# What makes a nanobody better against a DUF1893 domain-containing protein

The target is a DUF1893 domain-containing protein from the TACK group of archaea.

Target sequence: MLKNDLSFVIVKNGEILFESREGGVRKILETVRDHGQKLVNSALADKVVGKAVMLIALKVGFDSIYAKILSKSALDIASKANKSLVFDEVVESILNKDGTDICPFEKSVKFVEDPEIAYNILCKMVFK

Starting nanobody, numbered sequentially along the chain: QVQLQESGGGLVQAGGSLRLSCAASGRTSSISTIGWFRQAPGKEREFVTAIDLPLGTTNYADSVKGRFTISRDNAKNTAYLQMNSLKPEDTAVYYCAGARRGVLRNIGAFDYWGQGTQVTVSS

Folding the sequences together gives this model.
Amino acid sequence: MLKNDLSFVIVKNGEILFESREGGVRKILETVRDHGQKLVNSALADKVVGKAVMLIALKVGFDSIYAKILSKSALDIASKANKSLVFDEVVESILNKDGTDICPFEKSVKFVEDPEIAYNILCKMVFK
Amino acid sequence: QVQLQESGGGLVQAGGSLRLSCAASGRTSSISTIGWFRQAPGKEREFVTAIDLPLGTTNYADSVKGRFTISRDNAKNTAYLQMNSLKPEDTAVYYCAGARRGVLRNIGAFDYWGQGTQVTVSS
């Protein structure tokens, strides 16, 4: 499904549309910003899916999501949205690089459930 | 490697209740998700409900929400489907399914399947 050195891959009709080794939410946000309509009804495989990535996925309309590591809050959002999801492991939260605190992107959408609002918040953080 | 056996199917009047059981045997520690699917004659197999065993999180198809309840008994390696307020459109073969991975609604990700048990709801 997802090679060890990839952060995410997007597949549609059995073909890879995009892939990235770059961690964090920046690259997936760039891909969604630049190619949004092409991504509808595609599949996302992502190494680490927190609530932020899940809300981006709901905004985009990915048909299905495959996560190696999934946060509890991402699972809750996907369940409420009746999303097709496969995951290997669940963690309580997605941590920052140092492992000392919750990821800033996760904090920014902690109380957000609307995918469009989340997308706007995340874009403001990343594309200043 | 894992076997799943459904029981509890049968004929019931509309408005009635029925409880299905799914007994798991073999390497049951490898199962992370147990779900129920159903297939009416001439239709594709459809998702009914599932439970993620580590977290206990449940998910239901809209057509059964509020009427059906999935539960488990880890000591007996058994999952249950309580079906209340049954309707003729609930008539189907009900299948228990198990997955080694966490799964939400993705039928293709279920690794193990039971043989099915018939549920018939008469008007």

Both the structures and the verdicts on binding below come from computer predictions, not from laboratory measurements.

## CDR3 positions 104 and 106, with CDR2 position 55

The first mutant was L104M + N106L, both in CDR3. In the starting nanobody, L104 sat against the target's A78, S79 and L85 and paired backbone to backbone with L85, while N106 rested on V86. The pair was disfavored by the calculation, so the starting design remained the running best. M104 kept its contacts and added L75, but L106 left V86 for Y66 and S84. One possible reason is that leucine gave up asparagine's polar group at a partly polar spot.

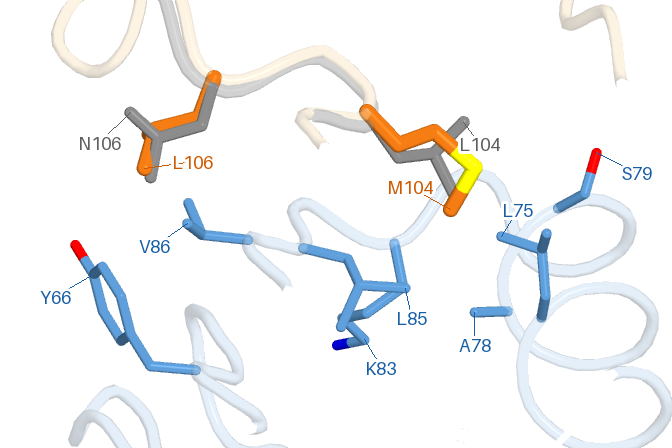
Close-up of L104M and N106L near target residues Y66, L75, A78, S79, K83, L85 and V86, with the old side chains gray, the new ones orange and the target blue. Only one of the repeated predictions is pictured each time, with dashes for its possible hydrogen bonds; a bond that most other predictions lack is treated as absent in the text.

Next came L55F + N106W. L55, in CDR2, lay against the target's V90, and N106 again touched V86. This mutant was much less likely to bind, by the model, and was dropped. The prediction no longer placed the nanobody reliably, so there are no new contacts to read. Both replacements brought in large aromatic rings, and bulk may have been the trouble, though either one could be responsible.

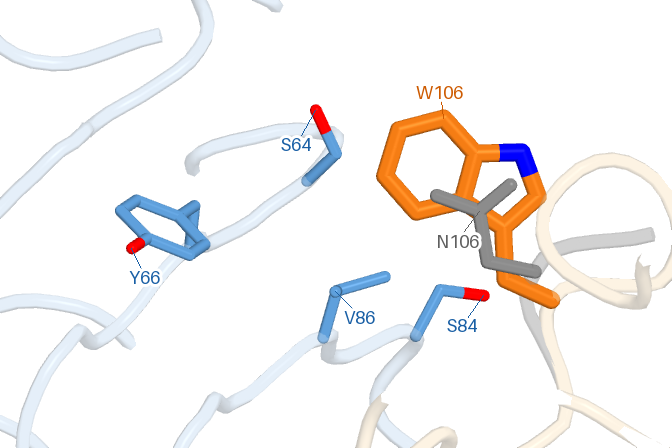
Close-up of N106W near target residues S64, Y66, S84 and V86.

## CDR1, and positions 52 and 104

S30I + D52Y paired a CDR1 residue that had no lasting contact with the target, S30, with a CDR2 aspartate that only grazed F87. Predicted binding was improved, and both replacements were carried forward. I30 still made no lasting contact, whereas Y52 lay against F87 and V90. Around them, T57 and L104 reached L75 and the backbone of T58 hydrogen-bonded to S79, while N59 lost its own hydrogen bond to S79. An aromatic ring probably suits the hydrophobic F87 and V90 better than a charged aspartate does, but the pair was not tested separately.

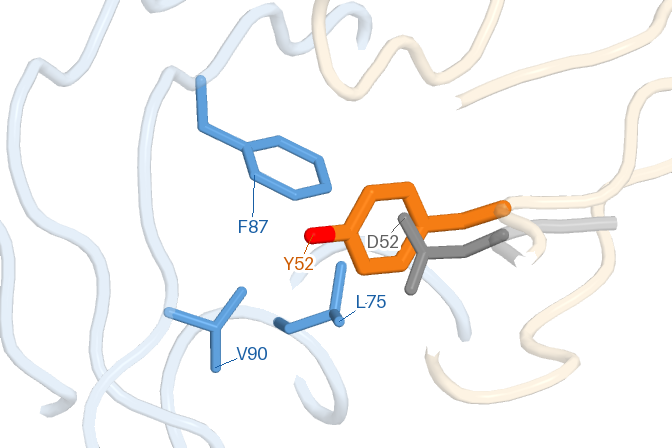
Close-up of D52Y near target residues L75, F87 and V90.

S32R + L104I was built on that design. S32, in CDR1, had no lasting contact; L104 now covered L75, A78, S79 and L85, with its backbone pairing to L85 intact. The pair was favored by the calculation and became the running best. R32 stayed clear of the target. I104 kept A78, S79, L85 and the pairing, but exchanged L75 for N82 and K83. Hydrogen bonds from T58, D62 and R105 to the target disappeared, so the contacts alone don't explain the gain.

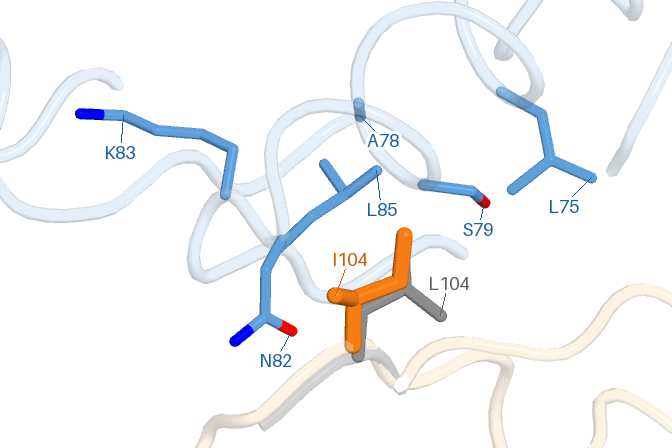
Close-up of L104I near target residues L75, A78, S79, N82, K83 and L85.

## Positions 55 and 59 in CDR2, 101 and 105 in CDR3

L55M + R101Y changed a CDR2 leucine resting on V90 and a CDR3 arginine that touched V86 and formed a salt bridge with the target's D88. Predicted binding was reduced, and the running best stood. M55 held V90 and added K72; Y101 held V86 but lost the salt bridge. The likeliest reason is that tyrosine has no positive charge to offer D88.

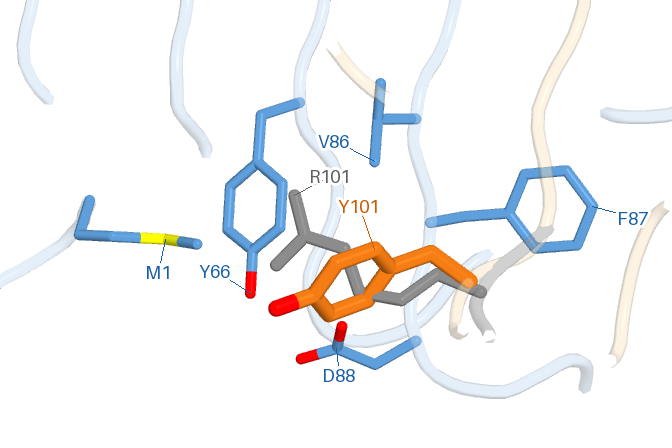
Close-up of R101Y near target residues M1, Y66, V86, F87 and D88.

In N59S + R105K, the old N59 of CDR2 hydrogen-bonded to N82, and R105 of CDR3 both touched N82 and hydrogen-bonded to its backbone. By the model, this mutant was more likely to bind, and it became the running best. S59 moved to S79, and K105 lay against N82 and S84. In the framework, F47 now touched N82, and K65 hydrogen-bonded to the backbone of K80. Lysine preserved the positive charge at 105, but which replacement helped, or whether the framework contacts did, can't be told.

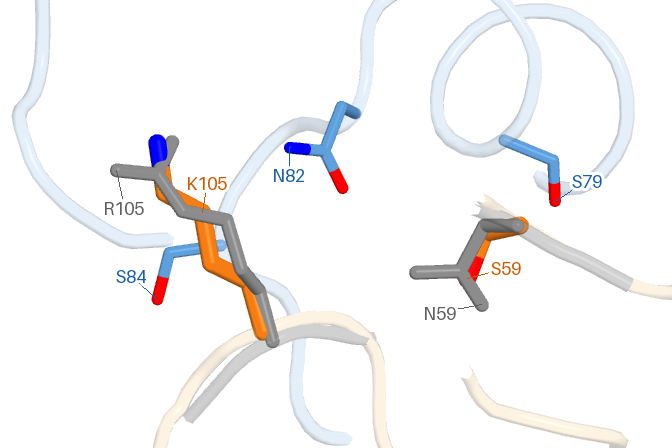
Close-up of R105K and N59S near target residues S79, N82 and S84.

## Position 105 and its CDR3 neighbors

V103L + K105L set leucines on either side of I104. V103 had made only slight contact with L85 and F87, and K105 touched N82 and S84. The pair was strongly disfavored by the calculation and went no further. L103 reached V86, and L105 kept N82 and S84, with a new backbone hydrogen bond to S84. L55 also gained K72, and Y60's backbone hydrogen-bonded to N82. However, F47 and I104 let go of N82, and K65 lost its hydrogen bond. Leucine has no charge or polar group to offer the polar N82 and S84, which may have mattered.

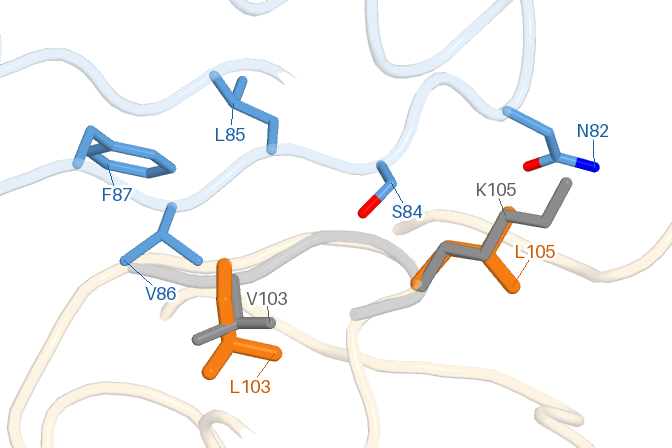
Close-up of K105L and V103L near target residues N82, S84, L85, V86 and F87.

I104L + K105G started from an isoleucine touching A78, S79, N82 and L85, paired through its backbone with L85, and a lysine on N82 and S84. Predicted binding was reduced, so the running best was kept. L104 retained the pairing but swapped N82 for L75, and G105 only brushed S84. Glycine has no side chain with which to cover N82, a plausible part of the loss.

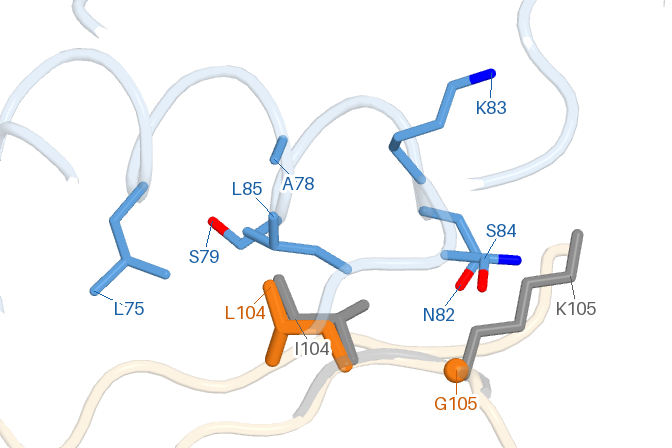
Close-up of I104L and K105G near target residues L75, A78, S79, N82, K83, S84 and L85.

K105I + N106F altered the same lysine and its neighbor N106, which by now hydrogen-bonded to Y66 as well as touching V86. The mutant was far less likely to bind, by the model, and was set aside. I105 still touched N82 and S84, and F106 still touched V86, but the hydrogen bond to Y66 was gone. The backbone of Y60 hydrogen-bonded to N82, while F47 and I104 lost their contacts there. Phenylalanine's side chain cannot hydrogen-bond as asparagine's can, which fits the loss at Y66.

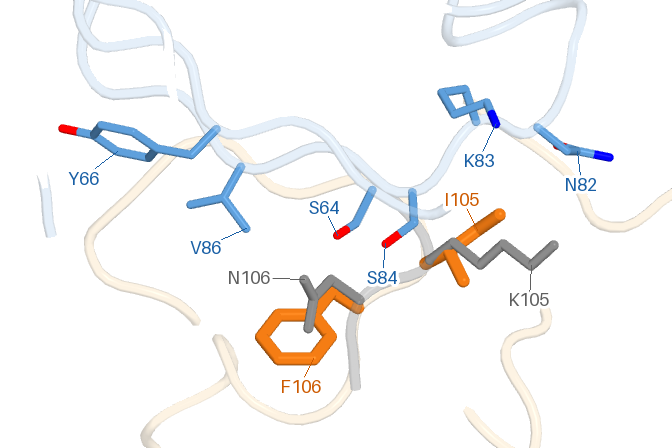
Close-up of K105I and N106F near target residues S64, Y66, N82, K83, S84 and V86.

Y52E + K105L joined a change in CDR2, where Y52 lay on F87 and V90, to one at the lysine on N82 and S84. Predicted binding was greatly reduced, and neither replacement was carried forward. E52 kept F87 but lost V90; L105 kept N82 and hydrogen-bonded to S84 through its backbone. D62 and N106 gained hydrogen bonds to N82 and S84, while the contacts of F47, S59 and K65 vanished. A charged glutamate is a poor match for hydrophobic V90, though K105L may share the blame.

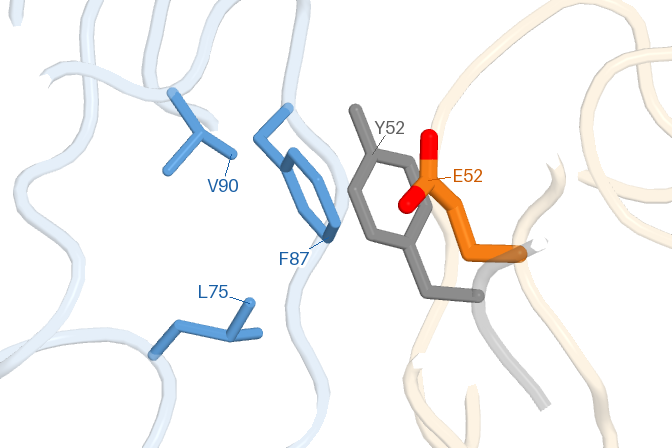
Close-up of Y52E near target residues L75, F87 and V90.

K105W + N106Q again replaced the lysine on N82 and S84 and the asparagine bound to Y66 and V86. The calculation strongly disfavored it, leaving the running best in place. W105 still covered N82 and S84. Q106 kept V86 but moved its hydrogen bond from Y66 to S84, and R101 reached Y66. F47 and I104 both lost N82. These shifts hardly account for so large a drop; the lost lysine charge is one possible factor.

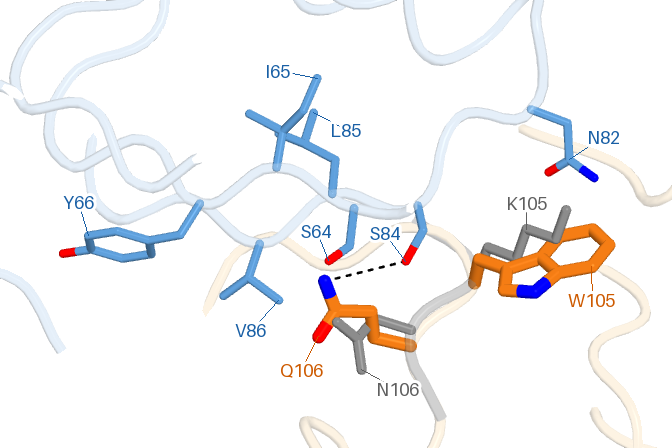
Close-up of N106Q and K105W near target residues S64, I65, Y66, N82, S84, L85 and V86.

## The CDR3 stretch from 101 to 104

V103F + I104H replaced a valine in slight contact with L85 and F87, and the isoleucine that touched A78, S79, N82 and L85 while pairing with L85. Predicted binding fell sharply, and the mutant was dropped. The model had no placement it trusted, so the new contacts are unknown. Histidine is more polar than isoleucine and probably fits poorly against A78 and L85, but the bulk of F103 could equally be at fault.

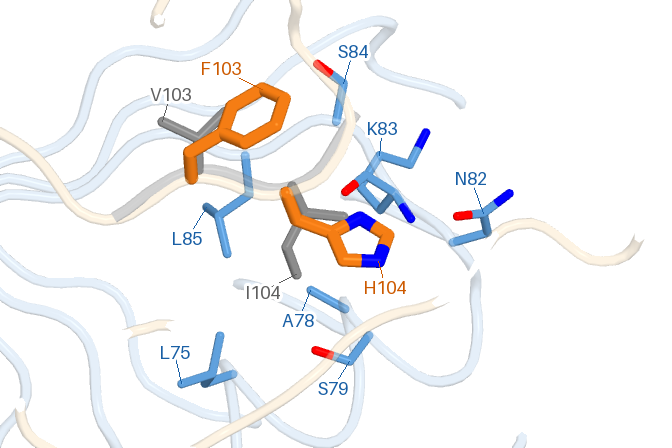
Close-up of I104H and V103F near target residues L75, A78, S79, N82, K83, S84 and L85.

R101M + G102I removed the arginine that touched V86 and bridged to D88, along with a glycine whose backbone paired with that of F87. This mutant, too, was much less likely to bind, by the model, and the running best was unchanged. Once more the predicted pose was unreliable. Methionine cannot form a salt bridge, and isoleucine adds bulk where glycine had none; either could have contributed.

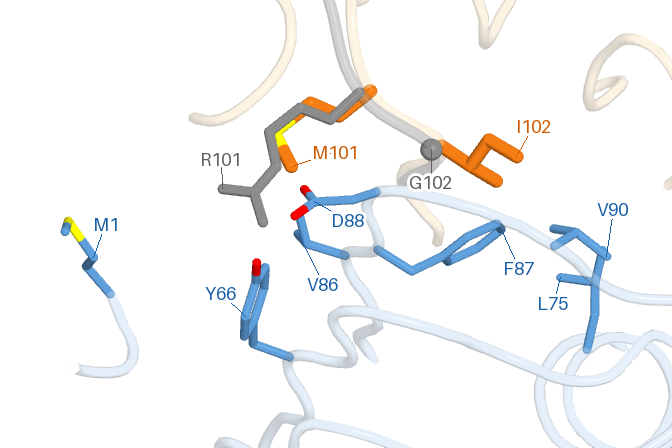
Close-up of R101M and G102I near target residues M1, Y66, L75, V86, F87, D88 and V90.

G102L + I104S changed both residues that pair through their backbones: G102 with F87, and I104 with L85. I104's side chain also covered A78, S79 and N82. The pair was heavily disfavored by the calculation and not kept. No trustworthy pose emerged. A likely reason is that serine is too small and polar to replace isoleucine's hydrophobic cover, though the bulk added at 102 is an equal suspect.

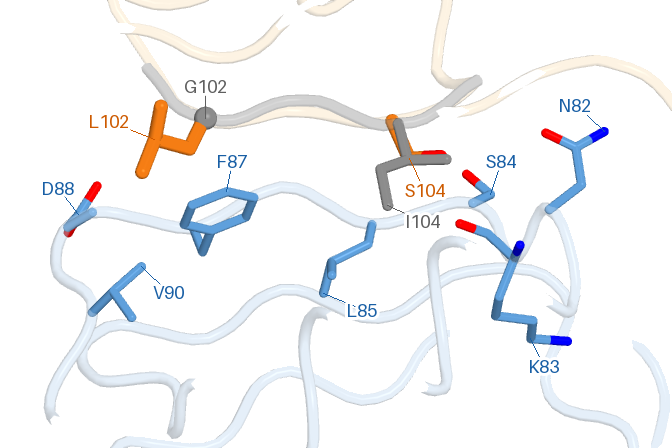
Close-up of I104S and G102L, the variant laid onto the earlier design's pose, near target residues N82, K83, S84, L85, F87, D88 and V90.

## CDR2 positions 52, 57 and 58

Y52K + T58P affected the tyrosine on F87 and V90 and a threonine that only skimmed S79. Predicted binding was much reduced, and the running best held. The nanobody settled in a different pose, in which K52 had no lasting contact and P58 lay against D63 and S64. A charged lysine is a poor substitute for an aromatic ring on hydrophobic residues, but proline's rigidity may also have played a part.

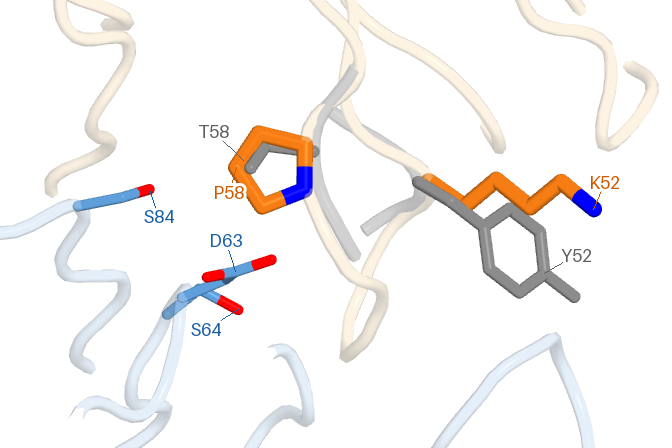
Close-up of T58P and Y52K, the old binder laid onto the new pose, near target residues D63, S64 and S84.

T57V + T58R changed the threonine resting on L75 and its neighbor, still only skimming S79. Predicted binding was essentially unchanged, so the pair was not adopted. V57 remained on L75, and R58 touched S79 as lightly as before. With the contacts preserved, a neutral result is unsurprising.

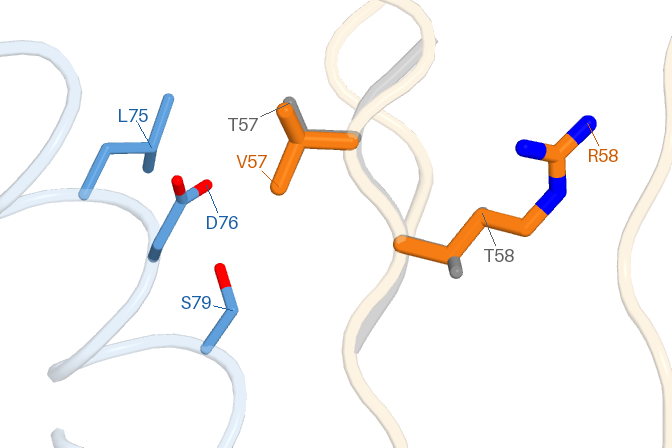
Close-up of T57V and T58R near target residues L75, D76 and S79.

## CDR3 positions 101, 104 and 105

I104L + K105R put back the side chains the starting nanobody had at both positions. I104 covered A78, S79, N82 and L85 and paired with L85; K105 touched N82 and S84. The calculation disfavored the reversal, and the running best stayed. L104 kept the pairing but traded N82 for L75. R105 held N82 and S84, yet F47 and K65 lost their framework contacts. Since arginine is also positively charged, charge at 105 cannot be the whole story.

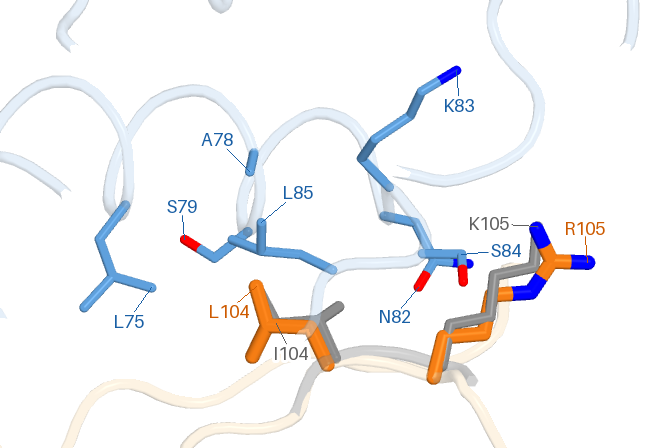
Close-up of I104L and K105R near target residues L75, A78, S79, N82, K83, S84 and L85.

R101H + K105H replaced the arginine on V86 and D88 and the lysine on N82 and S84. By the model, the mutant was far less likely to bind, and it was not carried forward. H101 kept V86 but had only a hydrogen bond to D88 in place of the salt bridge. H105 hydrogen-bonded to N82 and its backbone, and to S84 through its own backbone. Histidine is mostly uncharged at neutral pH, so weaker charge pairing with D88 may have outweighed the added hydrogen bonds.

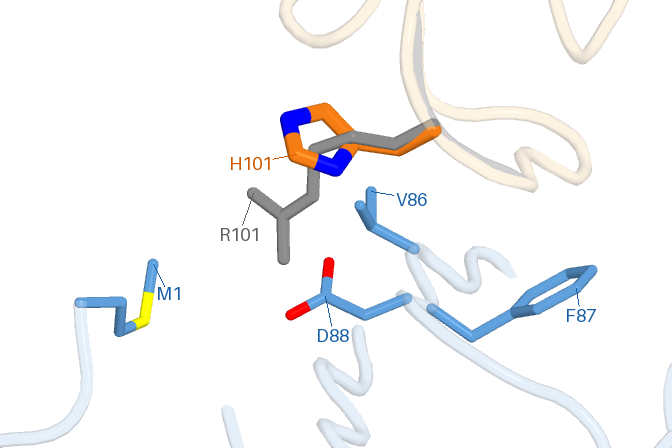
Close-up of R101H near target residues M1, V86, F87 and D88.

## The complete interface

The overall best was the N59S + R105K mutant, which also carried S30I, S32R, D52Y and L104I. Its predicted binding was far better than that of the starting nanobody.

Final nanobody: QVQLQESGGGLVQAGGSLRLSCAASGRTSIIRTIGWFRQAPGKEREFVTAIYLPLGTTSYADSVKGRFTISRDNAKNTAYLQMNSLKPEDTAVYYCAGARRGVIKNIGAFDYWGQGTQVTVSS

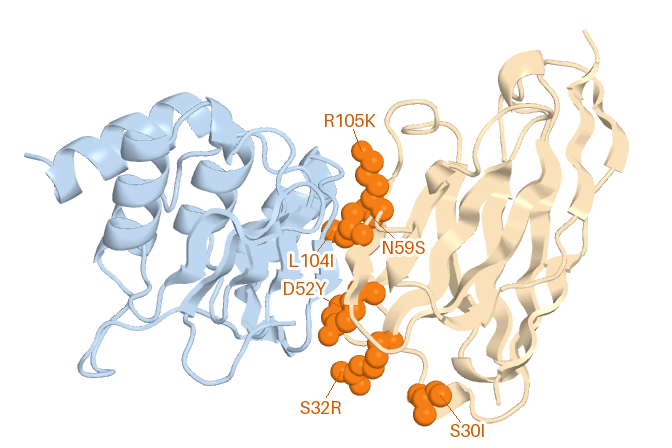
The whole final complex, with the target pale blue, the binder pale orange and the side chains that differ from the start shown as orange spheres.

## What this target wants from a binder

The predictions favor a CDR3 that pairs through its backbone with the target's L85 and F87. At 104, they favor a hydrophobic side chain over A78, S79 and L85. Isoleucine did better than leucine wherever the two were exchanged, though always alongside another change; histidine and serine came with failed poses. At 102, glycine is the safe choice, as both bulkier replacements coincided with the loss of a reliable pose.

R101 should stay positively charged to meet D88: tyrosine, methionine and histidine all appeared in weaker mutants. At 105, lysine is favored beside N82 and S84. Every substitute for it scored lower, including arginine, but each was tested with a partner. N106, with its link to Y66 and contact with V86, also looks best left alone.

In CDR2, an aromatic residue at 52 suits F87 and V90, while the mutants with acidic or basic side chains there fared badly. L55 is best kept on V90. Positions 57 and 58 tolerated valine and arginine together, so they offer some freedom, but proline at 58 is a risk. Above all, avoid judging a replacement by its number of contacts: several mutants gained hydrogen bonds and were still predicted to bind less well.